The target is a DUF4352 domain-containing protein from Bacillales.

Target sequence: MKKGLKLGFAAILTVLMLSACSEQTVVKEEASPEVQDNMDSGAEEPTVVSADKASEDTTEDTPKEVVTAAKTGDTLNVDGVKITVVDINTFEGRINEYDPLQEDHAVKINVIVDNTTAESAFVDAMNFKLFDKDGFELNAALPGDEEALSSDIPAGKKTKGALYFDVPQQEGTWELHYESMMSIDGQPAVWEVEPK

The binder starts as this 80-residue, three-helix minibinder: SSEEDRRIMEEIIRLFGEVKEVKRALAEGDPGAIEARIEVKEEVEEFLEDVLKGDDYSPVYQRAIRYGLLFLKVLDKLAQ

Here is the predicted structure of the unmutated complex.
């Protein structure tokens, strides 16, 4: 049996495009569920919410950015897949010896994924990216004795999972981004999380 | 083994990137996009075949199978 399967690199060297298909829609879930809020910003913005507020005294019937930035503990509804970032903690477990940490330590982010759609939804740790306080993407960590989130969630079911990242010692704010595999250039779901 | 797990994860990550690039190429009508889709699909099929021949009860192998099937589904949808 071949170990480490041969990597066949597709002949696509210069590919720049936009799908005419689906765009990911993200709605923050709080005590009062709200209408979808969809802005046509650039593909991956670190900030999901501008500080723009619409007054309710002047009735407006347009979908507006009334969503505050999601944070640890908040739930975002991504096309019927509800994702809650439960917490972020230093991870003191074993790291795979063939993929050692390159930064200062690892963190573990616990999530709950609730598939409220009528179809199965596949959600995996690779759908998530973590950006540091300066907007740089941080690498995933590969735990040695635990498994990162990888679940094909049946319709109406939910799962718990964990994400692992290789992180520097930092203060400020990190951003956790989620984008489904079925979306191209959609607006990511974004949570602001405190560095650990 | 830990080494196999790391290599399988590396392959999944690379295939993920290739599928995303095929999606982008097809959306823009890139002249090479149709052939690229075929080539990446064959690569995913080979990856699945190799994973299924091995010790396919480990969690990383099961994850690899799930990704391989997802990639094929995405690539087939792009051919419609």
């Amino acid at each position: 049996m071949k170990k480490g399967l041969k990597l066949g690199f597709a002949a696509i060297l210069t590919v720049l495009m936009l799908s005419a298909c689906s765009e990911q829609t993200v709605v923050k879930e709080e005590a009062s569920p709200e209408v979808q809020d969809n802005m046509d910003s650039g593909a991956e913005e670190p900030t999901v919410v501008s500080a723009d507020k619409a007054s309710e005294d002047t009735t407006e019937d347009t979908p507006k950015e009334v969503v505050t930035a999601a944070k640890t503990g908040d739930t975002l509804n991504v096309d019927g897949v509800k994702i809650t970032v439960v917490d972020i903690n230093t991870f003191e477990g074993r790291i795979n010896e063939y993929d050692p940490l390159q930064e200062d330590h690892a963190v573990k982010i616990n999530v709950i994924v609730d598939n409220t759609t009528a179809e199965s939804a596949f959600v995996d740790a690779m759908n998530f990216k973590l950006f540091d306080k300066d907007g740089f993407e941080l690498n995933a960590a590969l735990p040695g004795d635990e498994e990162a989130l990888s679940s094909d969630i049946p319709a109406g079911k939910k799962t718990k999972g964990a994400l692992y990242f290789d992180v520097p010692q930092q203060e400020g704010t990190w951003e956790l981004h989620y984008e489904s595999m079925m979306s191209i250039d959609g607006q990511p779901a974004v949570w602001e999380v405190e560095p650990k | 083994s830990s080494e196999e797990d790391r290599r399988i994860m590396e392959e999944i990550i690379r295939l993920f990137g290739e599928v995303k690039e095929v999606k982008r190429a097809l959306a823009e009508g890139d002249p090479g996009a149709i052939e690229a889709r075929i080539e990446v699909k064959e690569e995913v099929e080979e990856f699945l075949e190799d994973v299924l021949k091995g010790d396919d009860y480990s969690p990383v192998y099961q994850r690899a199978i799930r990704y391989g099937l997802l990639f094929l589904k995405v690539l087939d949808k792009l051919a419609q």

The site on the target combines the nonpolar side chains of F122, M126, M181 and M182 with polar residues such as D124, N127 and S150, and a loop carrying N96 to D99. Every structure and change in binding described here is computed rather than measured. Each mutant is compared with the parent sequence, the best design up to that point.

## Mutant 1

Q: Binder E28 has no stable target contact, while R66 hydrogen-bonds to target S150. How would you describe the predicted impact of E to Y at position 28 and R to M at position 66?

A: Negative, most likely. No reliable binding arrangement emerges. Methionine cannot replace arginine's side-chain hydrogen bonds, which may matter, though either mutation could be responsible.

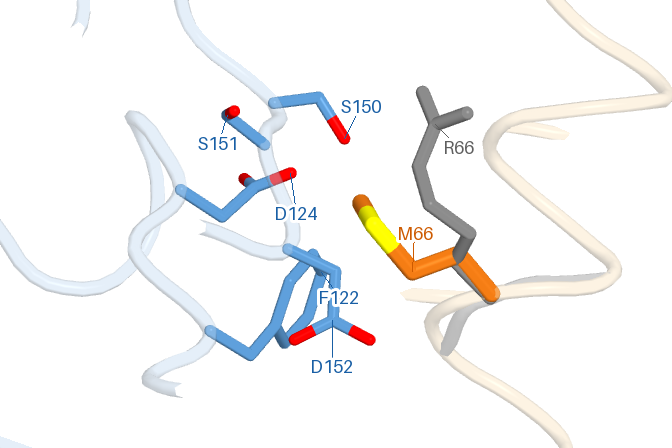
R to M at position 66 near target F122 and S150, with the old side chain gray, the new one orange and target residues blue. Each close-up shows one of several predicted models, with close polar atoms joined by dashes; some don't hold up in repeat predictions, and the text doesn't count them.

## Mutant 2

Q: Binder S2 touches target E97 and Y98 and makes a backbone hydrogen bond to N96; binder K77 rests on target M182. Does predicted binding get worse or better with S to R at position 2 and K to F at position 77?

A: Worse, most likely. The binder's placement becomes uncertain. Arginine may crowd the target loop, but its effect is not isolated.

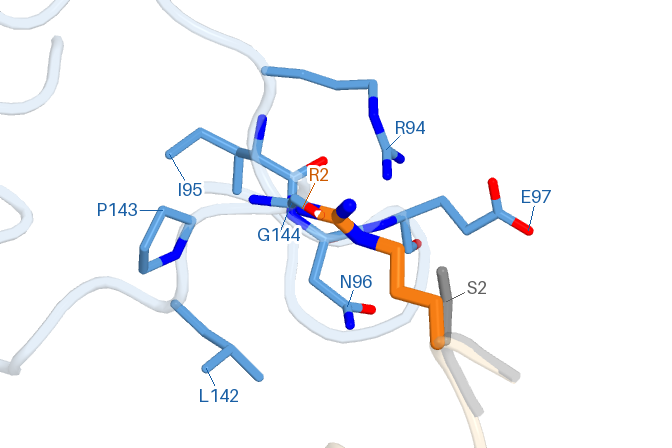
S to R at position 2, near target R94, N96 and E97.

## Mutant 3

Q: Binder D56 lies in a loop, without lasting target contact. After D to S at position 56, how well is this binder expected to bind?

A: Probably about as well as before, so the parent sequence stays. Serine also finds no partner. The binder moves, and its K23 loses a hydrogen bond to the target S183 backbone at no evident cost.

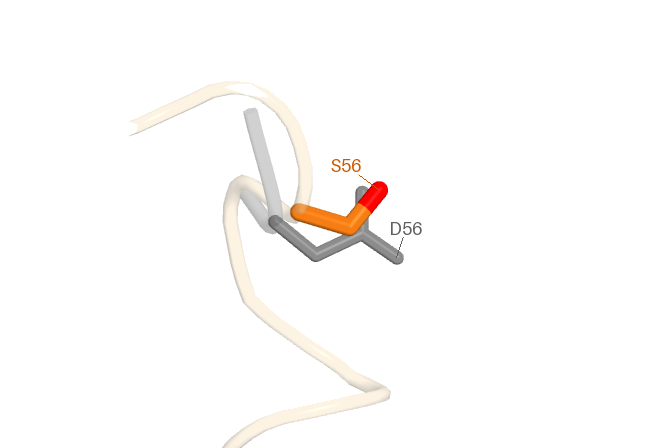
D to S at position 56, with no target residue nearby.

## Mutant 4

Q: Binder R63, in helix 3, only grazes target A148. For predicted binding, is R to Y at position 63 an upgrade or a downgrade?

A: A downgrade, with no dependable bound structure. The faint original contact does not explain this, though a positive charge may suit the acidic target surface nearby.

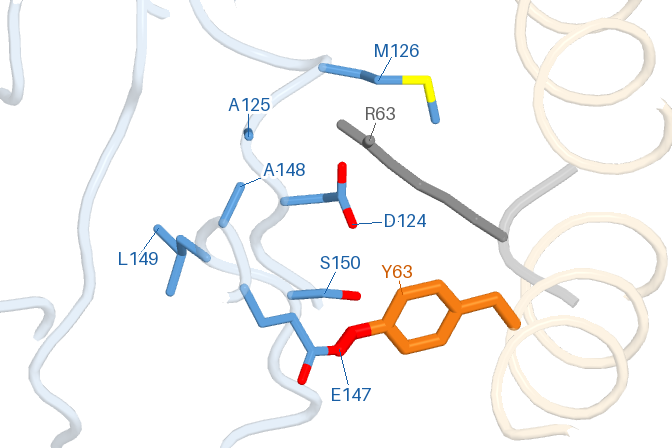
R to Y at position 63, near target D124, E147 and A148.

## Mutant 5

Q: Binder F16 lies against target M126 and M181, and binder V74 against target M181 and M182. Could F to L at position 16 and V to I at position 74 cost the binder some grip?

A: Yes, the predicted grip loosens, and the binder cannot be placed reliably. Both mutations stay hydrophobic, suggesting that shape matters at one or both positions.

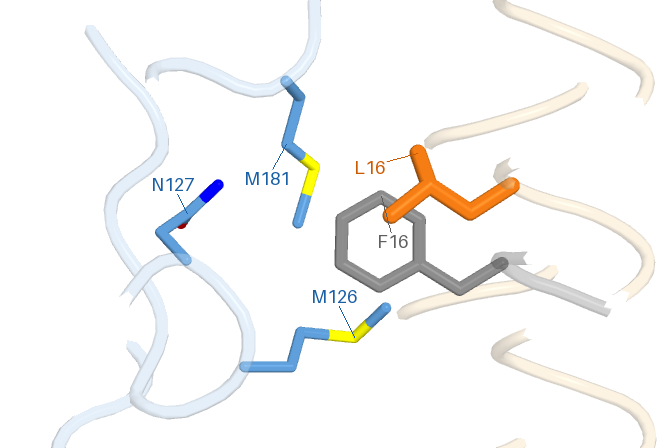
F to L at position 16, near target M126, N127 and M181.

## Mutant 6

Q: Binder S2 meets target N96, E97 and Y98, while binder E18 has no regular partner. What is the expected impact of S to K at position 2 and E to K at position 18?

A: Negative, most likely. No convincing complex forms in the model. A long, positive side chain may again fit poorly at position 2, but the charge reversal at 18 could also contribute.

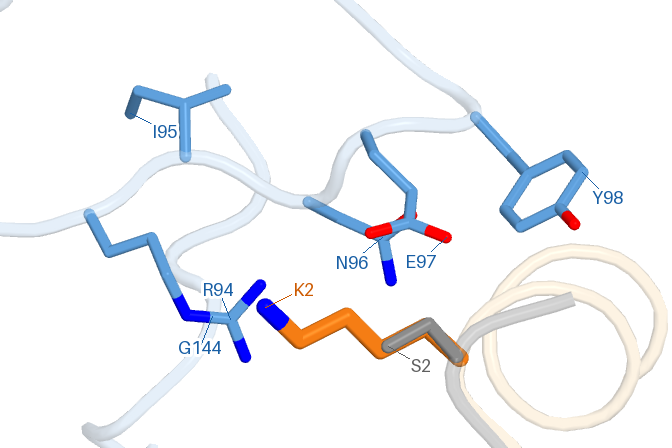
S to K at position 2, near target N96, E97 and Y98.

## Mutant 7

Q: Binder Y67, in helix 3, sits against target D124 and M126. Does modelled binding get worse or better with Y to K at position 67?

A: Worse, most likely, with no trustworthy contacts to inspect. Although lysine could in principle pair with target D124, its charge probably suits the neighbouring methionine poorly.

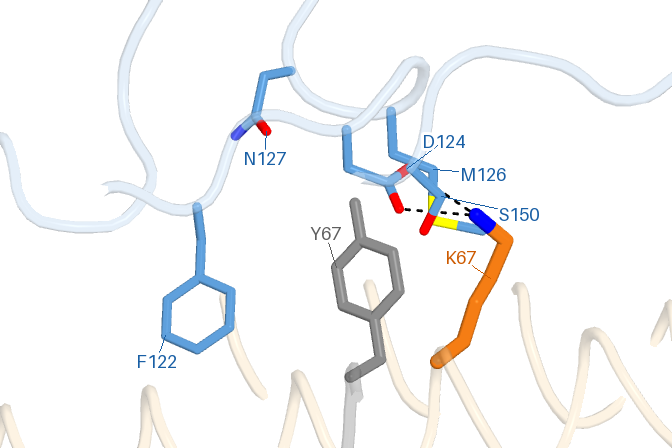
Y to K at position 67, near target F122, D124 and M126.

## Mutant 8

Q: Binder E4 and R24, in helix 1, make no persistent target contacts. After E to A at position 4 and R to G at position 24, how well is the binder predicted to bind?

A: Probably about as well as before, and neither mutation is kept. The binder resettles, but both positions remain unengaged, which may explain their tolerance.

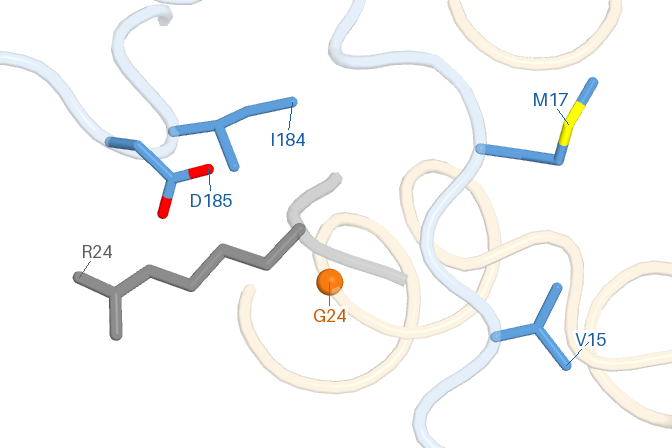
R to G at position 24, near target I184 and D185.

## Mutant 9

Q: Binder E39, in helix 2, is away from the interface. Is E to V at position 39 a predicted upgrade or downgrade?

A: Neither; a sideways move that is not kept. Despite some binder movement, valine stays out of the target's reach, so its nonpolar surface presumably adds nothing.

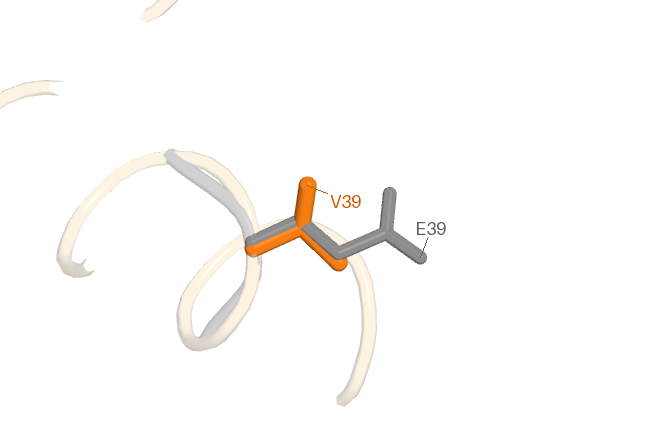
E to V at position 39, with no target residue nearby.

## Mutant 10

Q: Binder F16 reaches from helix 1 to target M126 and M181. Could F to H at position 16 cost the binder some grip?

A: Yes, the computed grip loosens, leaving no clear bound arrangement. In this parent sequence, the smaller, more polar ring may cover the methionines less well.

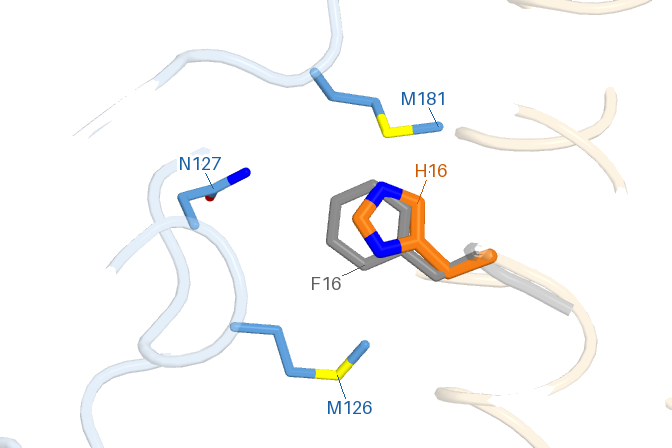
F to H at position 16, near target M126, N127 and M181.

## Mutant 11

Q: Binder F16 touches target M126 and M181; binder loop residue D30 has no stable contact. How would you describe the predicted impact of F to Y at position 16 and D to E at position 30?

A: Positive, most likely, and both enter the parent sequence. In the repositioned binder, Y16 keeps both methionine contacts and hydrogen-bonds to target N127, while binder E30 stays unengaged. The added hydroxyl is a plausible reason, though neither mutation is tested alone.

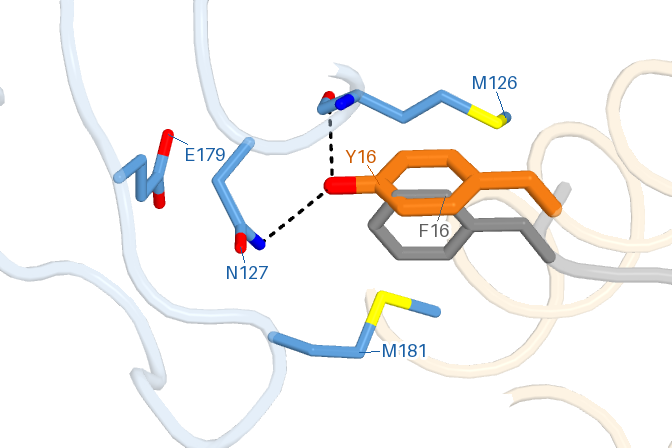
F to Y at position 16, near target M126, N127 and M181.

## Mutant 12

Q: Binder Y67 now touches target F122, D124 and M126, hydrogen-bonding to D124. Does predicted binding get worse or better with Y to M at position 67?

A: Far better, most likely, and M67 joins the parent sequence. The binder adjusts, and methionine meets the same residues without the hydrogen bond. Its flexible, nonpolar chain may fit this surface more closely than a rigid ring, without bringing lysine's charge.

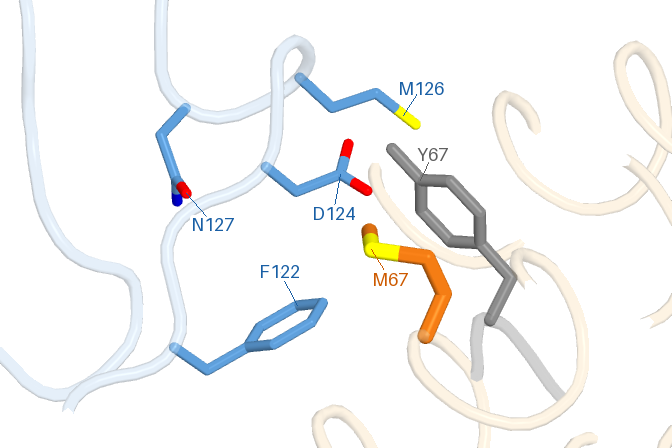
Y to M at position 67, near target F122, D124 and M126.

## Mutant 13

Q: Binder R6 touches target Y98 and D99, hydrogen-bonding to the Y98 backbone. Binder Y16 meets target M126 and M181, currently without its N127 bond. After R to Q at position 6 and Y to H at position 16, how good is predicted binding?

A: Probably about the same, so neither is kept. The binder shifts and loses the Y98 hydrogen bond, but both positions retain their packing. The contacts do not explain why histidine is tolerated here, unlike in mutant 10.

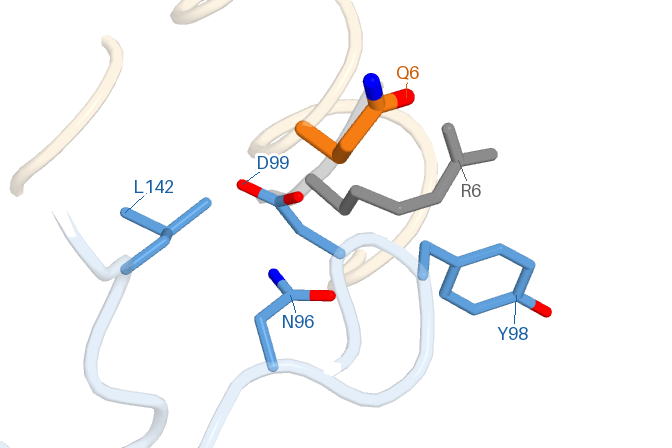
R to Q at position 6, near target Y98 and D99.

## Mutant 14

Q: Binder A25 lacks a lasting contact, while M67 meets target F122, D124 and M126. Is A to L at position 25 with M to I at position 67 a predicted upgrade or downgrade?

A: A downgrade. Binder L25 stays unengaged and I67 keeps the same partners, but the binder moves and its V19 leaves target M181. Branched isoleucine may adapt less readily than methionine, although L25 could share the blame.

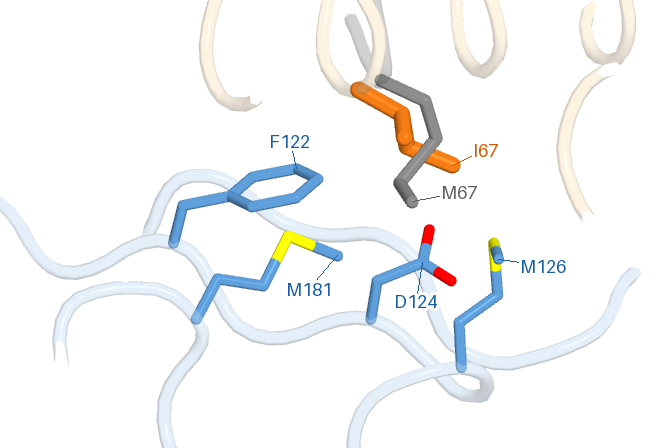
M to I at position 67, near target F122, D124 and M126.

## Mutant 15

Q: Binder E3 leans on target Y98; binder I34, in helix 2, has no regular target contact. Could E to D at position 3 and I to A at position 34 cost some grip?

A: Yes, the predicted grip loosens greatly. The binder shifts, yet D3 still touches target Y98 and A34 remains unengaged, so the contacts give no explanation. Shrinking I34 might weaken packing between the binder's helices.

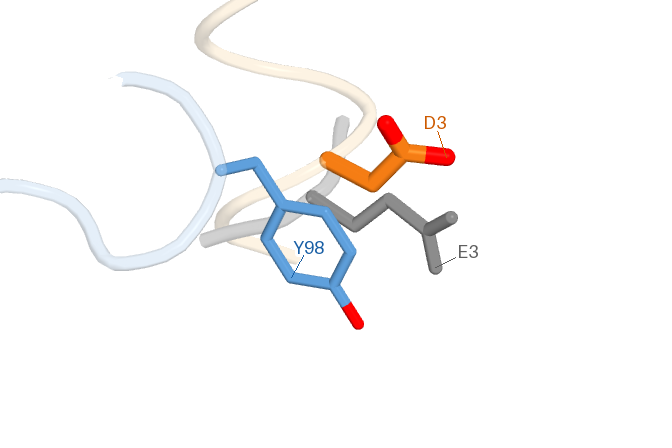
E to D at position 3, near target Y98.

## Mutant 16

Q: Binder P59, in helix 3, touches target E147. What is the expected impact of P to F at position 59?

A: Negligible, most likely, so proline stays. Phenylalanine reaches target E146 and E147, and as the binder moves, its R66 gains a salt bridge to target E147. These exposed contacts may offer little over contact with water.

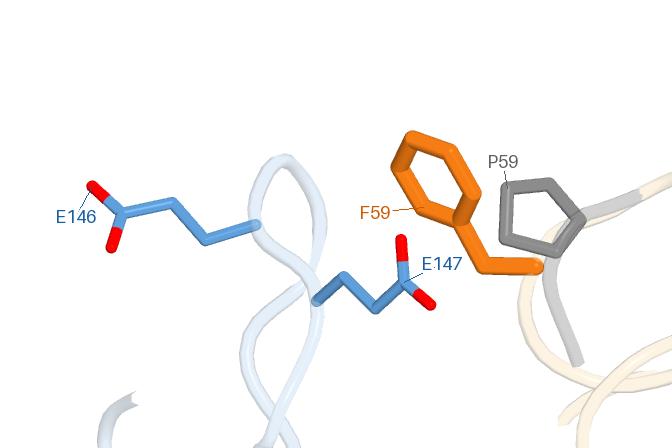
P to F at position 59, near target E146 and E147.

## Mutant 17

Q: Binder I13 rests on target M126, and binder L70 on target F122 and M181. Does predicted binding get worse or better with I to T at position 13 and L to Q at position 70?

A: Better, most likely, and both are kept. Binder T13 only brushes target M126, while Q70 keeps leucine's partners. As the binder resettles, target M181 gains contact with binder M67 and loses it with V19. This reseating may help, but neither mutation can be credited alone.

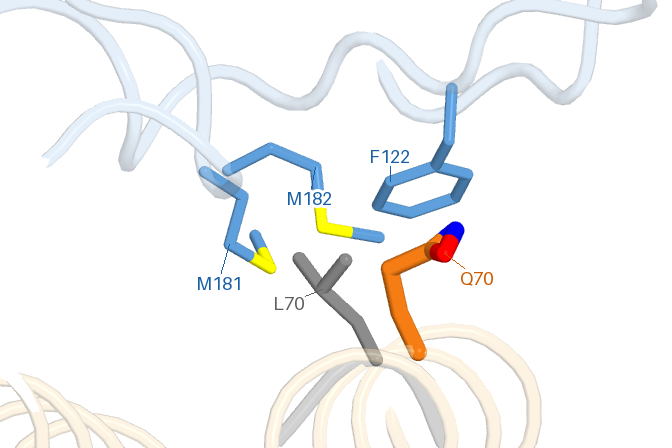
L to Q at position 70, near target F122, M181 and M182.

## What the target wants

The best design carries F to Y at position 16, D to E at 30, Y to M at 67, I to T at 13 and L to Q at 70. It is predicted to bind far better than the start, with a confidently modelled interface.

Final sequence: SSEEDRRIMEEITRLYGEVKEVKRALAEGEPGAIEARIEVKEEVEEFLEDVLKGDDYSPVYQRAIRMGLQFLKVLDKLAQ

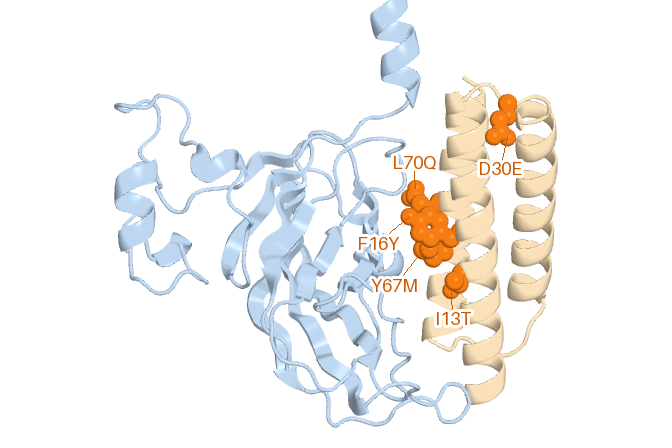
The final complex, with the target pale blue, the binder pale orange and side chains that differ from the start as orange spheres.

The predictions favor covering target F122, M126, M181 and M182 with binder helices 1 and 3. The clearest preference is for flexible, nonpolar methionine at binder position 67. Position 16 appears to suit an aromatic ring, with tyrosine also able to reach target N127. Binder I12, F71 and V74 add nonpolar contacts, while 13 and 70 accept neutral polar residues together.

Around this core, the model places binder S2, E3 and R6 along the target's Y98 loop. Binder K23 hydrogen-bonds to the backbone of target M181 and S183, binder R63 forms a salt bridge with target D124, and binder R66 hydrogen-bonds to target S150.

The predictions disfavor lysine at 67, tyrosine at 63 and, in the starting sequence, histidine at 16. Paired mutations warn less specifically against long, positive residues at 2, leucine at 16, methionine at 66, isoleucine at 67, and shortening positions 3 and 34 together.